# Nanobody substitutions against a phosphotransferase EIIB domain protein

The target is the phosphotransferase system EIIB component type 2/3 domain-containing protein from Erysipelotrichaceae.

Target sequence: MKTIEIRFVCMGGVHATIFKEKLQSLMKDKERCIIKMCSPQDVIPCDLIVLLPMLAYRKKDLEKFVRKNEYIIPLDHYIYSSLQPDLFLSNLEILVDDILHSALT

Starting nanobody, numbered sequentially along the chain: QVQLVESGGGLVQAGGSLRLSCAASGSVYSINAAGWYRQAPGKQRELVAVITSRGKTKYADSVEGRSTISSDNAKNTVYLQLSSLKPEDTAVYYCNALITTPDDPYGIYFYWGQGTQVTVSS

The two are predicted to dock like this:
Amino acid sequence: MKTIEIRFVCMGGVHATIFKEKLQSLMKDKERCIIKMCSPQDVIPCDLIVLLPMLAYRKKDLEKFVRKNEYIIPLDHYIYSSLQPDLFLSNLEILVDDILHSALT
Amino acid sequence: QVQLVESGGGLVQAGGSLRLSCAASGSVYSINAAGWYRQAPGKQRELVAVITSRGKTKYADSVEGRSTISSDNAKNTVYLQLSSLKPEDTAVYYCNALITTPDDPYGIYFYWGQGTQVTVSS
């Protein structure tokens, strides 16, 4: 079964770490999705990039690292700043299923 | 330039029903996922229901069995039917969607509506 690699692109720090760890722990299929933190300079080819709001300006530079027909999600400022990854989780889990099994076109 | 507009809120008696609508306008290539969230006074925003472009749905426990989320892809519109309404359902209901636009094929972006008030009287 394919494991989805998600890059959580941030400059580090406690808030980003807490958000990522809460998101990962809440995921229903933890073995299908692996979320790894990295800086913009350390991004490698992956299935999905989640880009923190303060790094939204880096989106164009990072497009080369997502695989064909896969995407960058600039994370919503309200969701990130309020530390409510559960608001993203429901969309992410359903979206990930759709991304893996269909073309987003 | 994409906007989400909610409608259908209002005052309703307990036990009643409402249908909320969320229409997406502007340059939409696809709506990858859409949903409804609500925020009651003094509380954080919480999930009500989510639907994907393929029709997969998820509901919060608090509304399961008395809510139905659906979409009309031709109209870029998502609906939430709420029934057996309780005073505890009183909140501002927000539509959200993850949308791909023709101008940016690599991005999936969050959009929020401005919210519509639902008030359930006892």
């Amino acid at each position: 079964m394919k494991t989805i690699e998600i890059r959580f692109v941030c400059m580090g720090g406690v808030h980003a770490t807490i958000f990522k760890e809460k998101l990962q722990s809440l995921m229903k299929d933890k073995e299908r999705c692996i979320i790894k933190m990295c800086s913009p300079q350390d991004v490698i080819p992956c299935d999905l990039i989640v880009l923190l709001p303060m790094l939204a300006y880096r989106k164009k530079d990072l497009e080369k690292f997502v695989r064909k027909n896969e995407y960058i999600i600039p994370l919503d400022h309200y969701i990130y700043s309020s530390l409510q990854p559960d608001l993203f989780l429901s969309n992410l889990e359903i979206l990930v299923d759709d991304i893996l099994h269909s073309a987003l076109t | 330039q994409v906007q989400l507009v909610e409608s259908g809120g209002g005052l309703v008696q307990a036990g009643g029903s409402l249908r909320l609508s969320c229409a997406a306008s502007g340059s939409v290539y696809s709506i990858n996922a859409a949903g409804w969230y609500r925020q009651a006074p003094g509380k954080q925003r919480e999930l009500v229901a989510v639907i994907t472009s393929r029709g997969k749905t998820k509901y919060a426990d608090s509304v399961e069995g008395r809510s139905t989320i659906s979409s009309d892809n031709a109209k870029n519109t998502v609906y939430l039917q709420l029934s057996s309404l309780k005073p505890e359902d009183t909140a501002v209901y927000y539509c959200n969607a993850l949308i791909t636009t023709p101008d940016d094929p690599y991005g999936i972006y969050f959009y929020w509506g401005q919210g519509t008030q639902v008030t359930v009287s006892s």

All structures and outcomes here are computed predictions, and none has been confirmed by experiment.

## Step 1: Tyr109→Ala

Can CDR3 spare this aromatic ring?

Result: The variant scores far below the starting design, which remains the incumbent. Tyr109 packs against target Lys59 and Pro74, whereas alanine only grazes Lys59. Neighbouring binder Ile108 also loses its backbone hydrogen bond to target Ile72, suggesting that the ring helps position the loop.

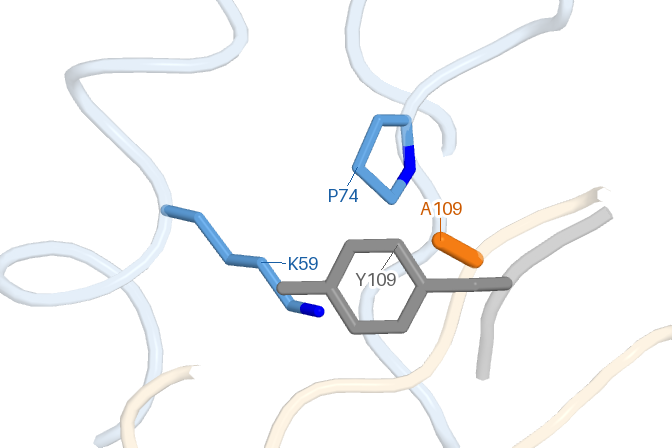
Tyr109→Ala beside target Lys59 and Pro74, with the old side chain gray, the new one orange and target residues blue. Dashes in these pictures mark polar contacts in a single prediction; a bond that most other predictions lack is treated as absent in the text.

## Step 2: Tyr109→His

What about a smaller, more polar ring?

Result: Predicted binding is far weaker, so Tyr109 stays. No reliable pose emerges. Histidine may be a poor substitute against target Pro74, but there are no contacts to confirm this.

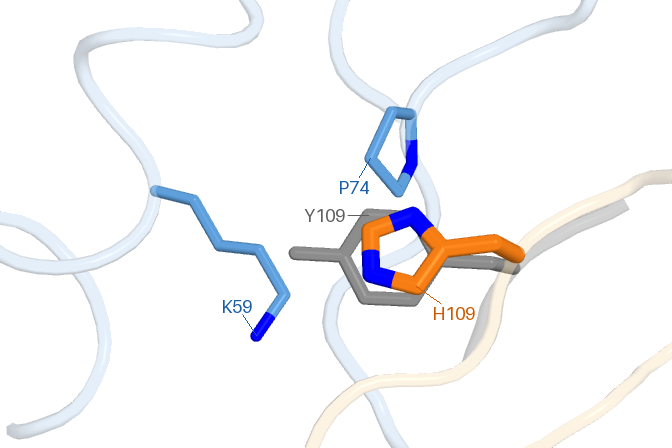
Tyr109→His with target Lys59 and Pro74.

## Step 3: Tyr106→Leu/Phe110→His

How does CDR3 respond when two rings are replaced?

Result: The pair scores below the incumbent and is dropped. Leu106 loses tyrosine's packing on target Glu63 and its backbone bond to Ile72. His110 keeps target Leu75, Asp76 and Phe88 but loses the hydrophobic Ile73 and Ile79. Either substitution could be responsible.

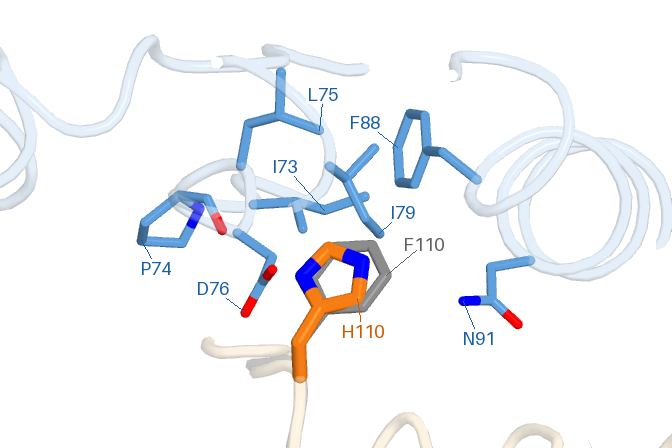
Phe110→His among target Ile73, Asp76, Ile79 and Phe88.

## Step 4: Ser53→Arg/Phe110→Tyr

What follows from a long cation in CDR2 and an extra hydroxyl in CDR3?

Result: This variant is predicted to bind far more weakly and is discarded. Ser53 lies at the edge of target Asp98, and Phe110 on a largely hydrophobic patch. Their replacements yield no trustworthy pose, leaving the cause unresolved.

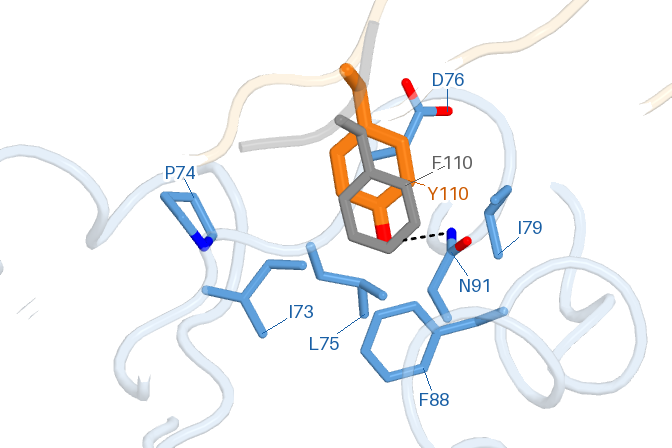
Phe110→Tyr near target Ile73, Asp76, Ile79 and Phe88.

## Step 5: Thr52→Ser

Does one methyl group in CDR2 matter?

Result: Tighter binding is predicted, and the Ser52 design becomes the incumbent. Threonine packs on target Ile94 and Asp98. Serine keeps the Ile94 contact and hydrogen-bonds to Asp98, as binder Ser53 now does too. Removing the methyl plausibly lets both hydroxyls approach the carboxylate.

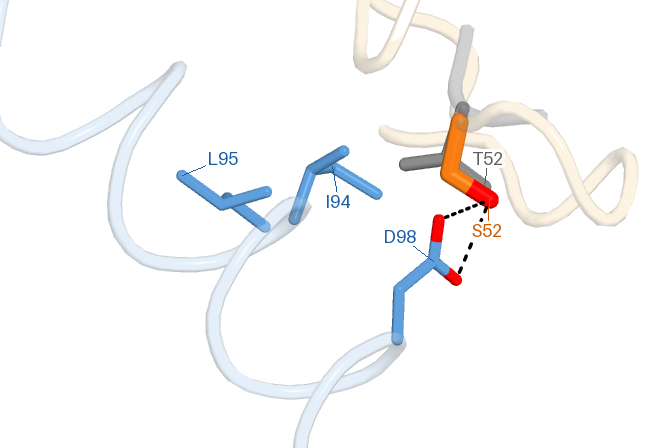
Thr52→Ser beside target Ile94, Leu95 and Asp98.

## Step 6: Tyr106→Ser

Is a large side chain needed at this CDR3 position?

Result: The two designs score about level, and the incumbent keeps Tyr106. Serine preserves the backbone bond to target Ile72 and the packing on Glu63, adding hydrogen bonds to Lys59 and Glu63. The ring seems dispensable when these contacts are available.

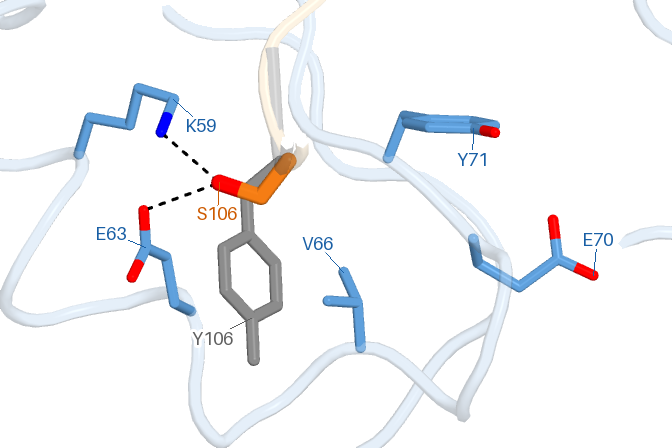
Tyr106→Ser near target Lys59 and Glu63.

## Step 7: Asn32→Lys/Lys56→Arg/Lys58→Arg/Ile108→Leu

How do substitutions across all three CDRs combine?

Result: They score above the incumbent, and all four carry forward. Lys32 packs on target Tyr71, which asparagine did not reach. Arg56 trades a salt bridge with target Asp97 for a hydrogen bond to His101. Arg58 bridges both Glu93 and Asp97, rather than Glu93 alone, despite nearing target Arg32. Leu108 adds target Ile73 to its packing and keeps the Ile72 backbone bond. Broader packing and charge pairing may both help, but no single substitution can be credited.

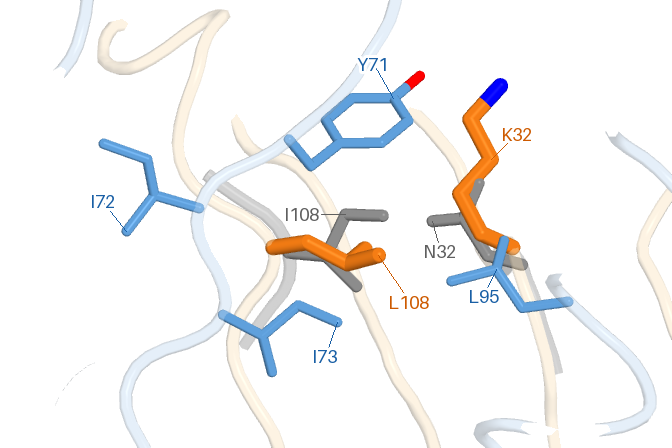
Ile108→Leu and Asn32→Lys with target Tyr71, Ile72, Ile73 and Leu95.

## Step 8: Phe110→Tyr

What does this hydroxyl do on its own?

Result: It scores far below the incumbent, so Phe110 stays. Tyrosine still packs on target Asp76, Ile79 and Phe88, exchanging Asn91 for Ile73, while binder Ser52 and Ser53 lose hydrogen bonds to target Asp98. A hydroxyl without a partner may be costly here and may disturb the wider fit.

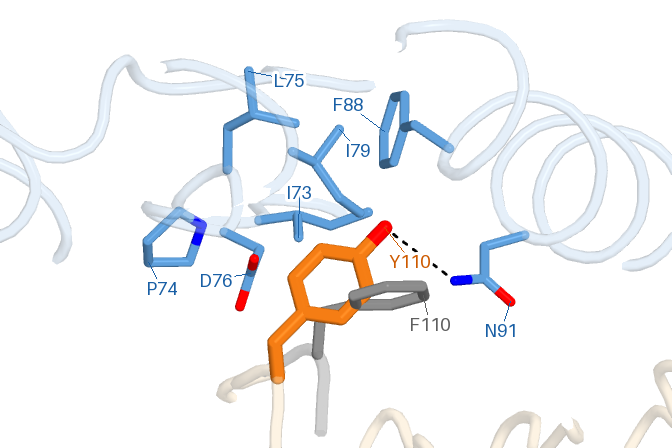
Phe110→Tyr among target Ile73, Asp76, Ile79, Phe88 and Asn91.

## Step 9: Ser52→Thr/Arg54→Ser/Arg56→Glu/Phe110→Asn

How does a less positive CDR2 fare alongside an amide in CDR3?

Result: The set is predicted to bind far more weakly and is dropped. Thr52 and Ser54 lose hydrogen bonds to target Asp98, and Glu56 puts negative charge beside Asp97. Asn110 retains only its packing on target Asp76. Both polar and hydrophobic contacts suffer, so the blame cannot be divided.

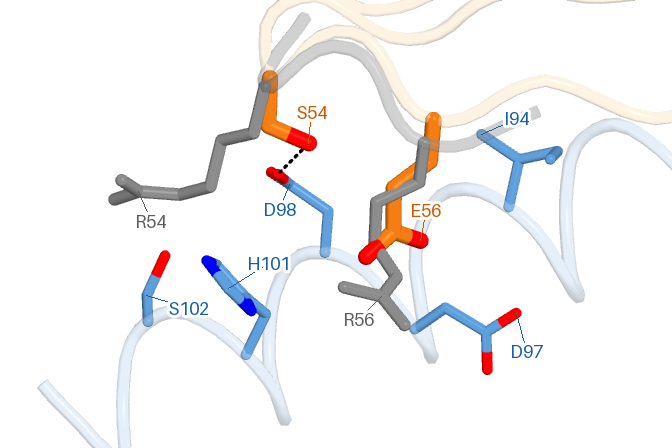
Arg56→Glu and Arg54→Ser facing target Asp97, Asp98, His101 and Ser102.

## Step 10: Lys32→Ile/Ser52→Lys/Ser53→His/Ala97→Val

Can the CDR2 serines grow while CDR1 and CDR3 gain branched residues?

Result: The variant scores far below the incumbent, which stands. No dependable pose is found. Replacing both serines that bond to target Asp98 is a plausible cause, as is losing the lysine against target Tyr71, but neither is isolated.

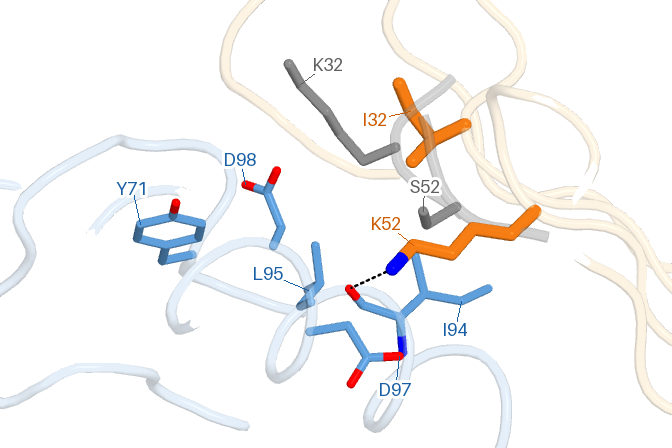
Ser52→Lys and Lys32→Ile with target Tyr71, Ile94 and Asp98.

## Step 11: Lys32→Asn/Arg56→Glu/Tyr106→Asp/Leu108→Ile

What happens when two reversions accompany two new acids?

Result: Far weaker binding is predicted, and nothing carries forward. Glu56 sits near target Asp97 and Asp106 near Glu63, both probably repulsive. Asn32 leaves target Tyr71, and positions 106 and 108 both lose their backbone bonds to target Ile72.

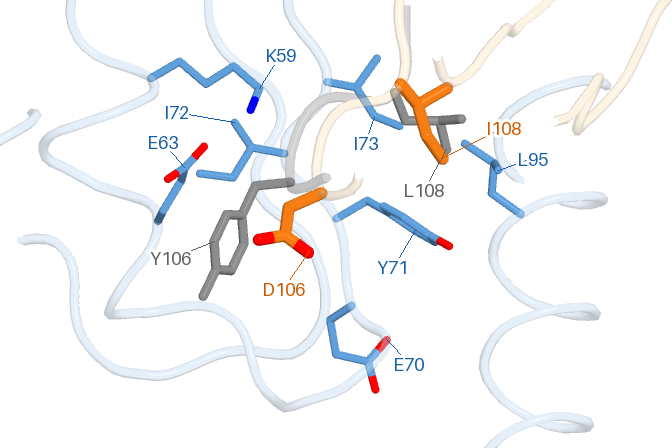
Leu108→Ile and Tyr106→Asp near target Glu63, Tyr71, Ile72 and Ile73.

## Step 12: Lys32→Trp

Does a large aromatic suit this CDR1 position?

Result: Tryptophan scores below lysine, which is retained. It keeps the packing on target Tyr71 and adds Leu95, but binder Ser53 loses a backbone hydrogen bond to target Asp98. The bulk may displace CDR2, or the lost positive charge may matter near this acidic surface.

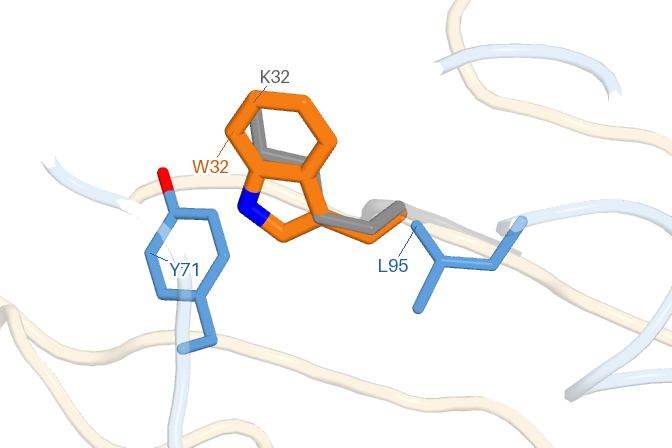
Lys32→Trp against target Tyr71 and Leu95.

## Step 13: Arg54→Asn/Thr100→Asp

How do an amide in CDR2 and an acid in CDR3 compare with the incumbent?

Result: The pair is predicted to bind more weakly and is set aside. Asn54 adds a hydrogen bond to target Asp98 and Asp100 adds one to Tyr71. However, packing on target Ser102 disappears, as does binder Ser53's backbone bond to Asp98. Both substitutions also make the binder more negative, which may outweigh the new bonds.

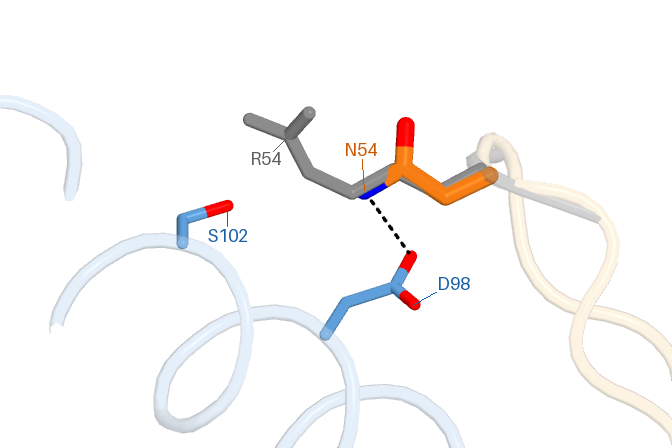
Arg54→Asn with target Asp98 and Ser102.

## Step 14: Pro105→Arg/Phe110→Leu

What if CDR3 exchanges a proline for a cation and a ring for an aliphatic group?

Result: This design scores above the incumbent and replaces it. Arg105, like proline, only brushes target Tyr71. Leu110 touches the patch around target Ile79 and Phe88 more lightly than phenylalanine did. Binder Asn96 gains a hydrogen bond to the backbone of target Leu87, while Arg56 loses its bond to His101. These contacts do not clearly explain the gain or assign it to either substitution.

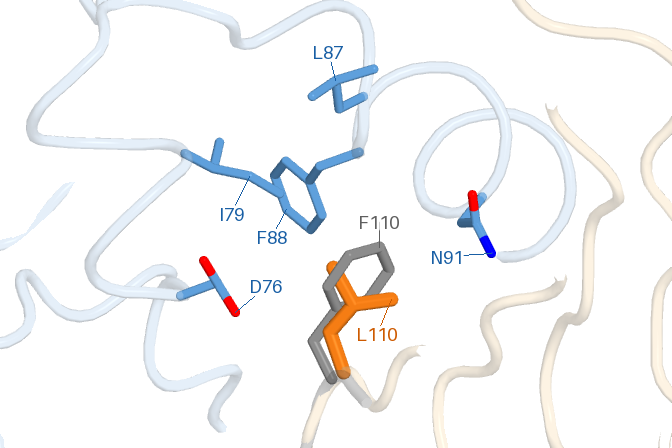
Phe110→Leu near target Asp76, Ile79, Leu87, Phe88 and Asn91.

## Step 15: Ile51→Thr/Leu98→Phe

What do a hydroxyl in CDR2 and a ring in CDR3 change?

Result: Predicted binding is essentially unchanged, and the incumbent stays. Position 51 hardly meets target Ile94 either way. Phe98 extends leucine's contact with target Asn91 to Ile73, Phe88 and Leu92, so extra packing does not guarantee a net gain.

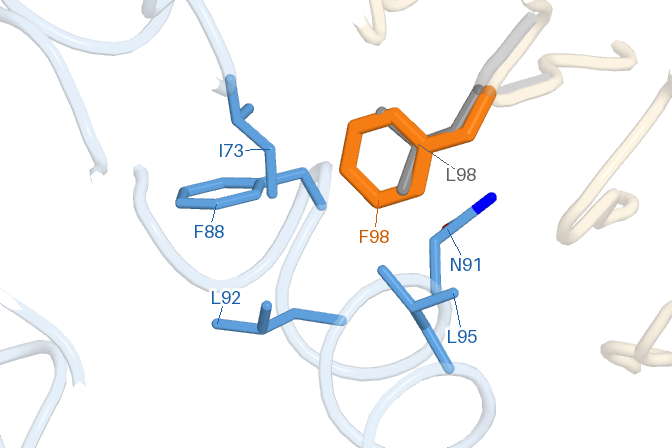
Leu98→Phe among target Ile73, Phe88, Asn91 and Leu92.

## Step 16: Ile51→Val/Arg58→Ala

Can two CDR2 side chains be shortened?

Result: The variant scores about the same and is not adopted. Val51 remains peripheral, while Ala58 gives up a salt bridge with target Asp97 and most contact with Ile94. Binder Arg56 regains its hydrogen bond to target His101, which may compensate.

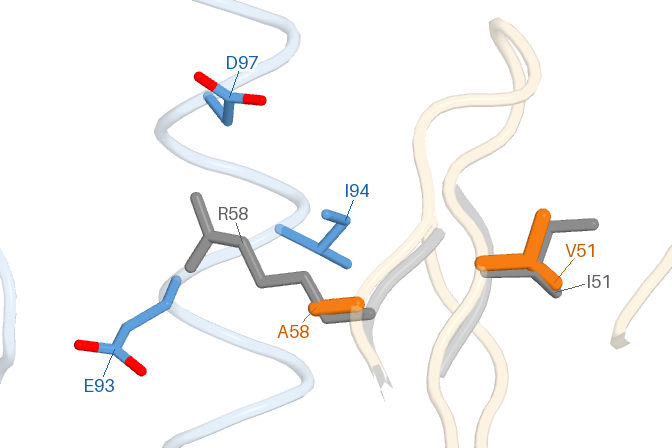
Arg58→Ala and Ile51→Val near target Glu93, Ile94 and Asp97.

## Step 17: Arg56→Met/Asn96→His

How do a neutral chain in CDR2 and an imidazole in CDR3 perform?

Result: Weaker binding is predicted, so neither is kept. Met56 preserves packing on target Ile94 and Asp97 but lacks arginine's charge. His96 still bonds to target Asn91 but not to the Leu87 backbone, and binder Tyr37 loses its bond to Asn91. Either the lost charge or the disrupted network could account for the decline.

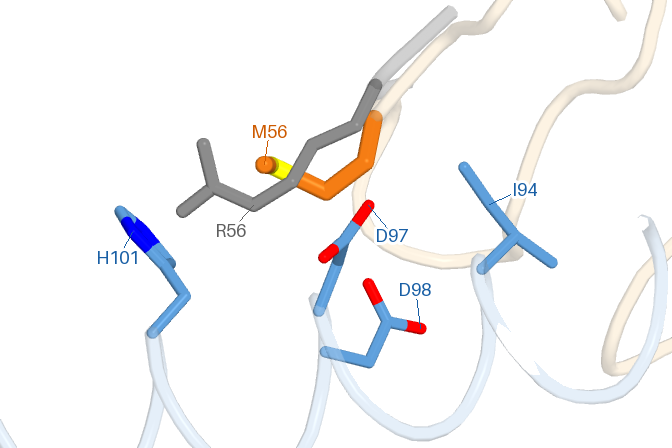
Arg56→Met with target Ile94, Asp97, Asp98 and His101.

## Step 18: Ala33→Val/Ser52→Phe/Arg56→Glu/Tyr106→Asp

What comes of combining larger hydrophobic residues with two acids?

Result: The combination scores far below the incumbent and is dropped. The pose shifts: Phe52 loses serine's bond to target Asp98, Glu56 finds no stable contact, and Val33 only skims target Asn91 and Ile94. The backbone at position 106 pairs with target Glu70 instead of Ile72. Crowding and repulsion may both contribute.

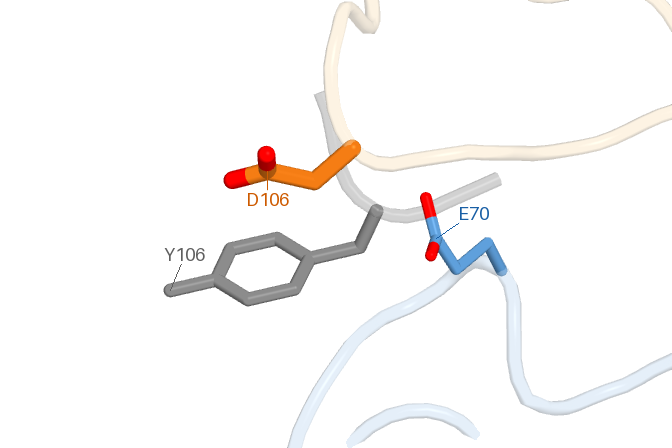
Tyr106→Asp with target Glu70, the old binder laid onto the new pose.

## Step 19: Ala33→Val/Arg56→Glu/Arg58→Glu/Leu108→Phe

How does a double charge reversal in CDR2 fare with added bulk elsewhere?

Result: It is predicted to bind far more weakly, and the incumbent holds. Glu56 approaches target Asp97, and Glu58 nears Glu93 despite a salt bridge to Lys28. Val33 adds packing on target Ile94, but Phe108 loses leucine's close fit and the backbone bond to Ile72. Repulsion and a loosened CDR3 are both plausible causes.

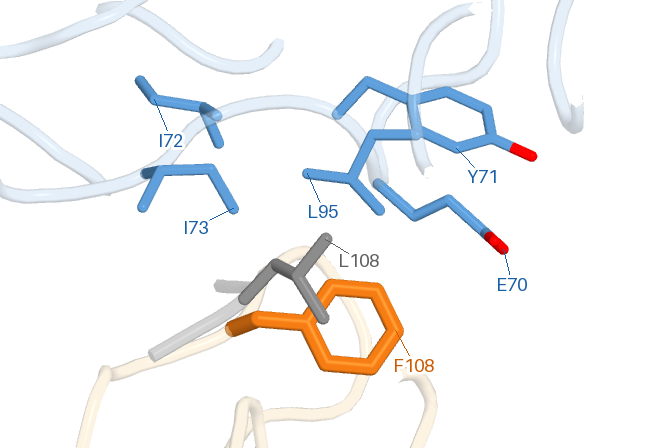
Leu108→Phe near target Tyr71, Ile72, Ile73 and Leu95.

## The final design

The best design is that of step 14, carrying Asn32→Lys/Thr52→Ser/Lys56→Arg/Lys58→Arg/Pro105→Arg/Ile108→Leu/Phe110→Leu. It scores far above the start, with a confidently predicted interface.

Final sequence: QVQLVESGGGLVQAGGSLRLSCAASGSVYSIKAAGWYRQAPGKQRELVAVISSRGRTRYADSVEGRSTISSDNAKNTVYLQLSSLKPEDTAVYYCNALITTPDDRYGLYLYWGQGTQVTVSS

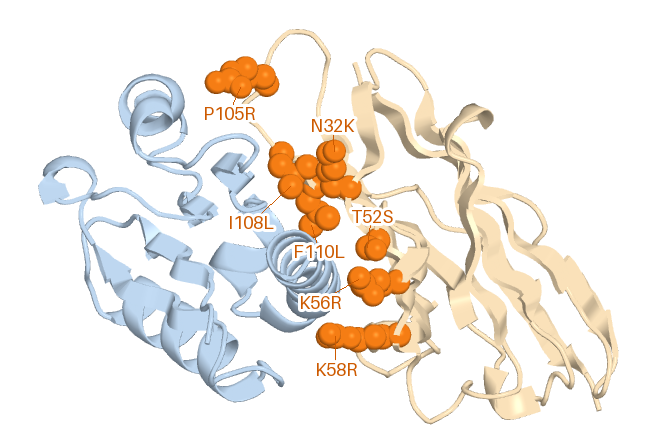
The final complex, with the target pale blue, the binder pale orange and side chains that differ from the start as orange spheres.

## What this target wants from a binder

Along the target helix bearing Glu93, Asp97 and Asp98, the predictions favor a small hydroxyl and nearby positive charge. Binder Ser52 is the one gain isolated to a single substitution, and it bonds to Asp98 alongside Ser53. Arginines at binder positions 54 and 56 suit this surface, although Arg58 appears dispensable. Every Glu56 design scores far lower, though always with other substitutions present.

At the target strand around Tyr71 and Ile72, the predictions favor backbone pairing through binder positions 106 and 108. Position 106 accepts tyrosine or serine, Leu108 packs on target Ile73 and Leu95, and Lys32 rests on target Tyr71. Binder Tyr109, against target Pro74, tolerates neither alanine nor histidine.

Around target Leu87, Phe88 and Asn91, the models favor keeping the hydrogen bonds from binder Tyr37 and Asn96, with nonpolar leucine or phenylalanine at position 110. They argue against polar groups at 110, tryptophan at 32 and, less directly, bulk at 52 or acids facing the target's own carboxylates.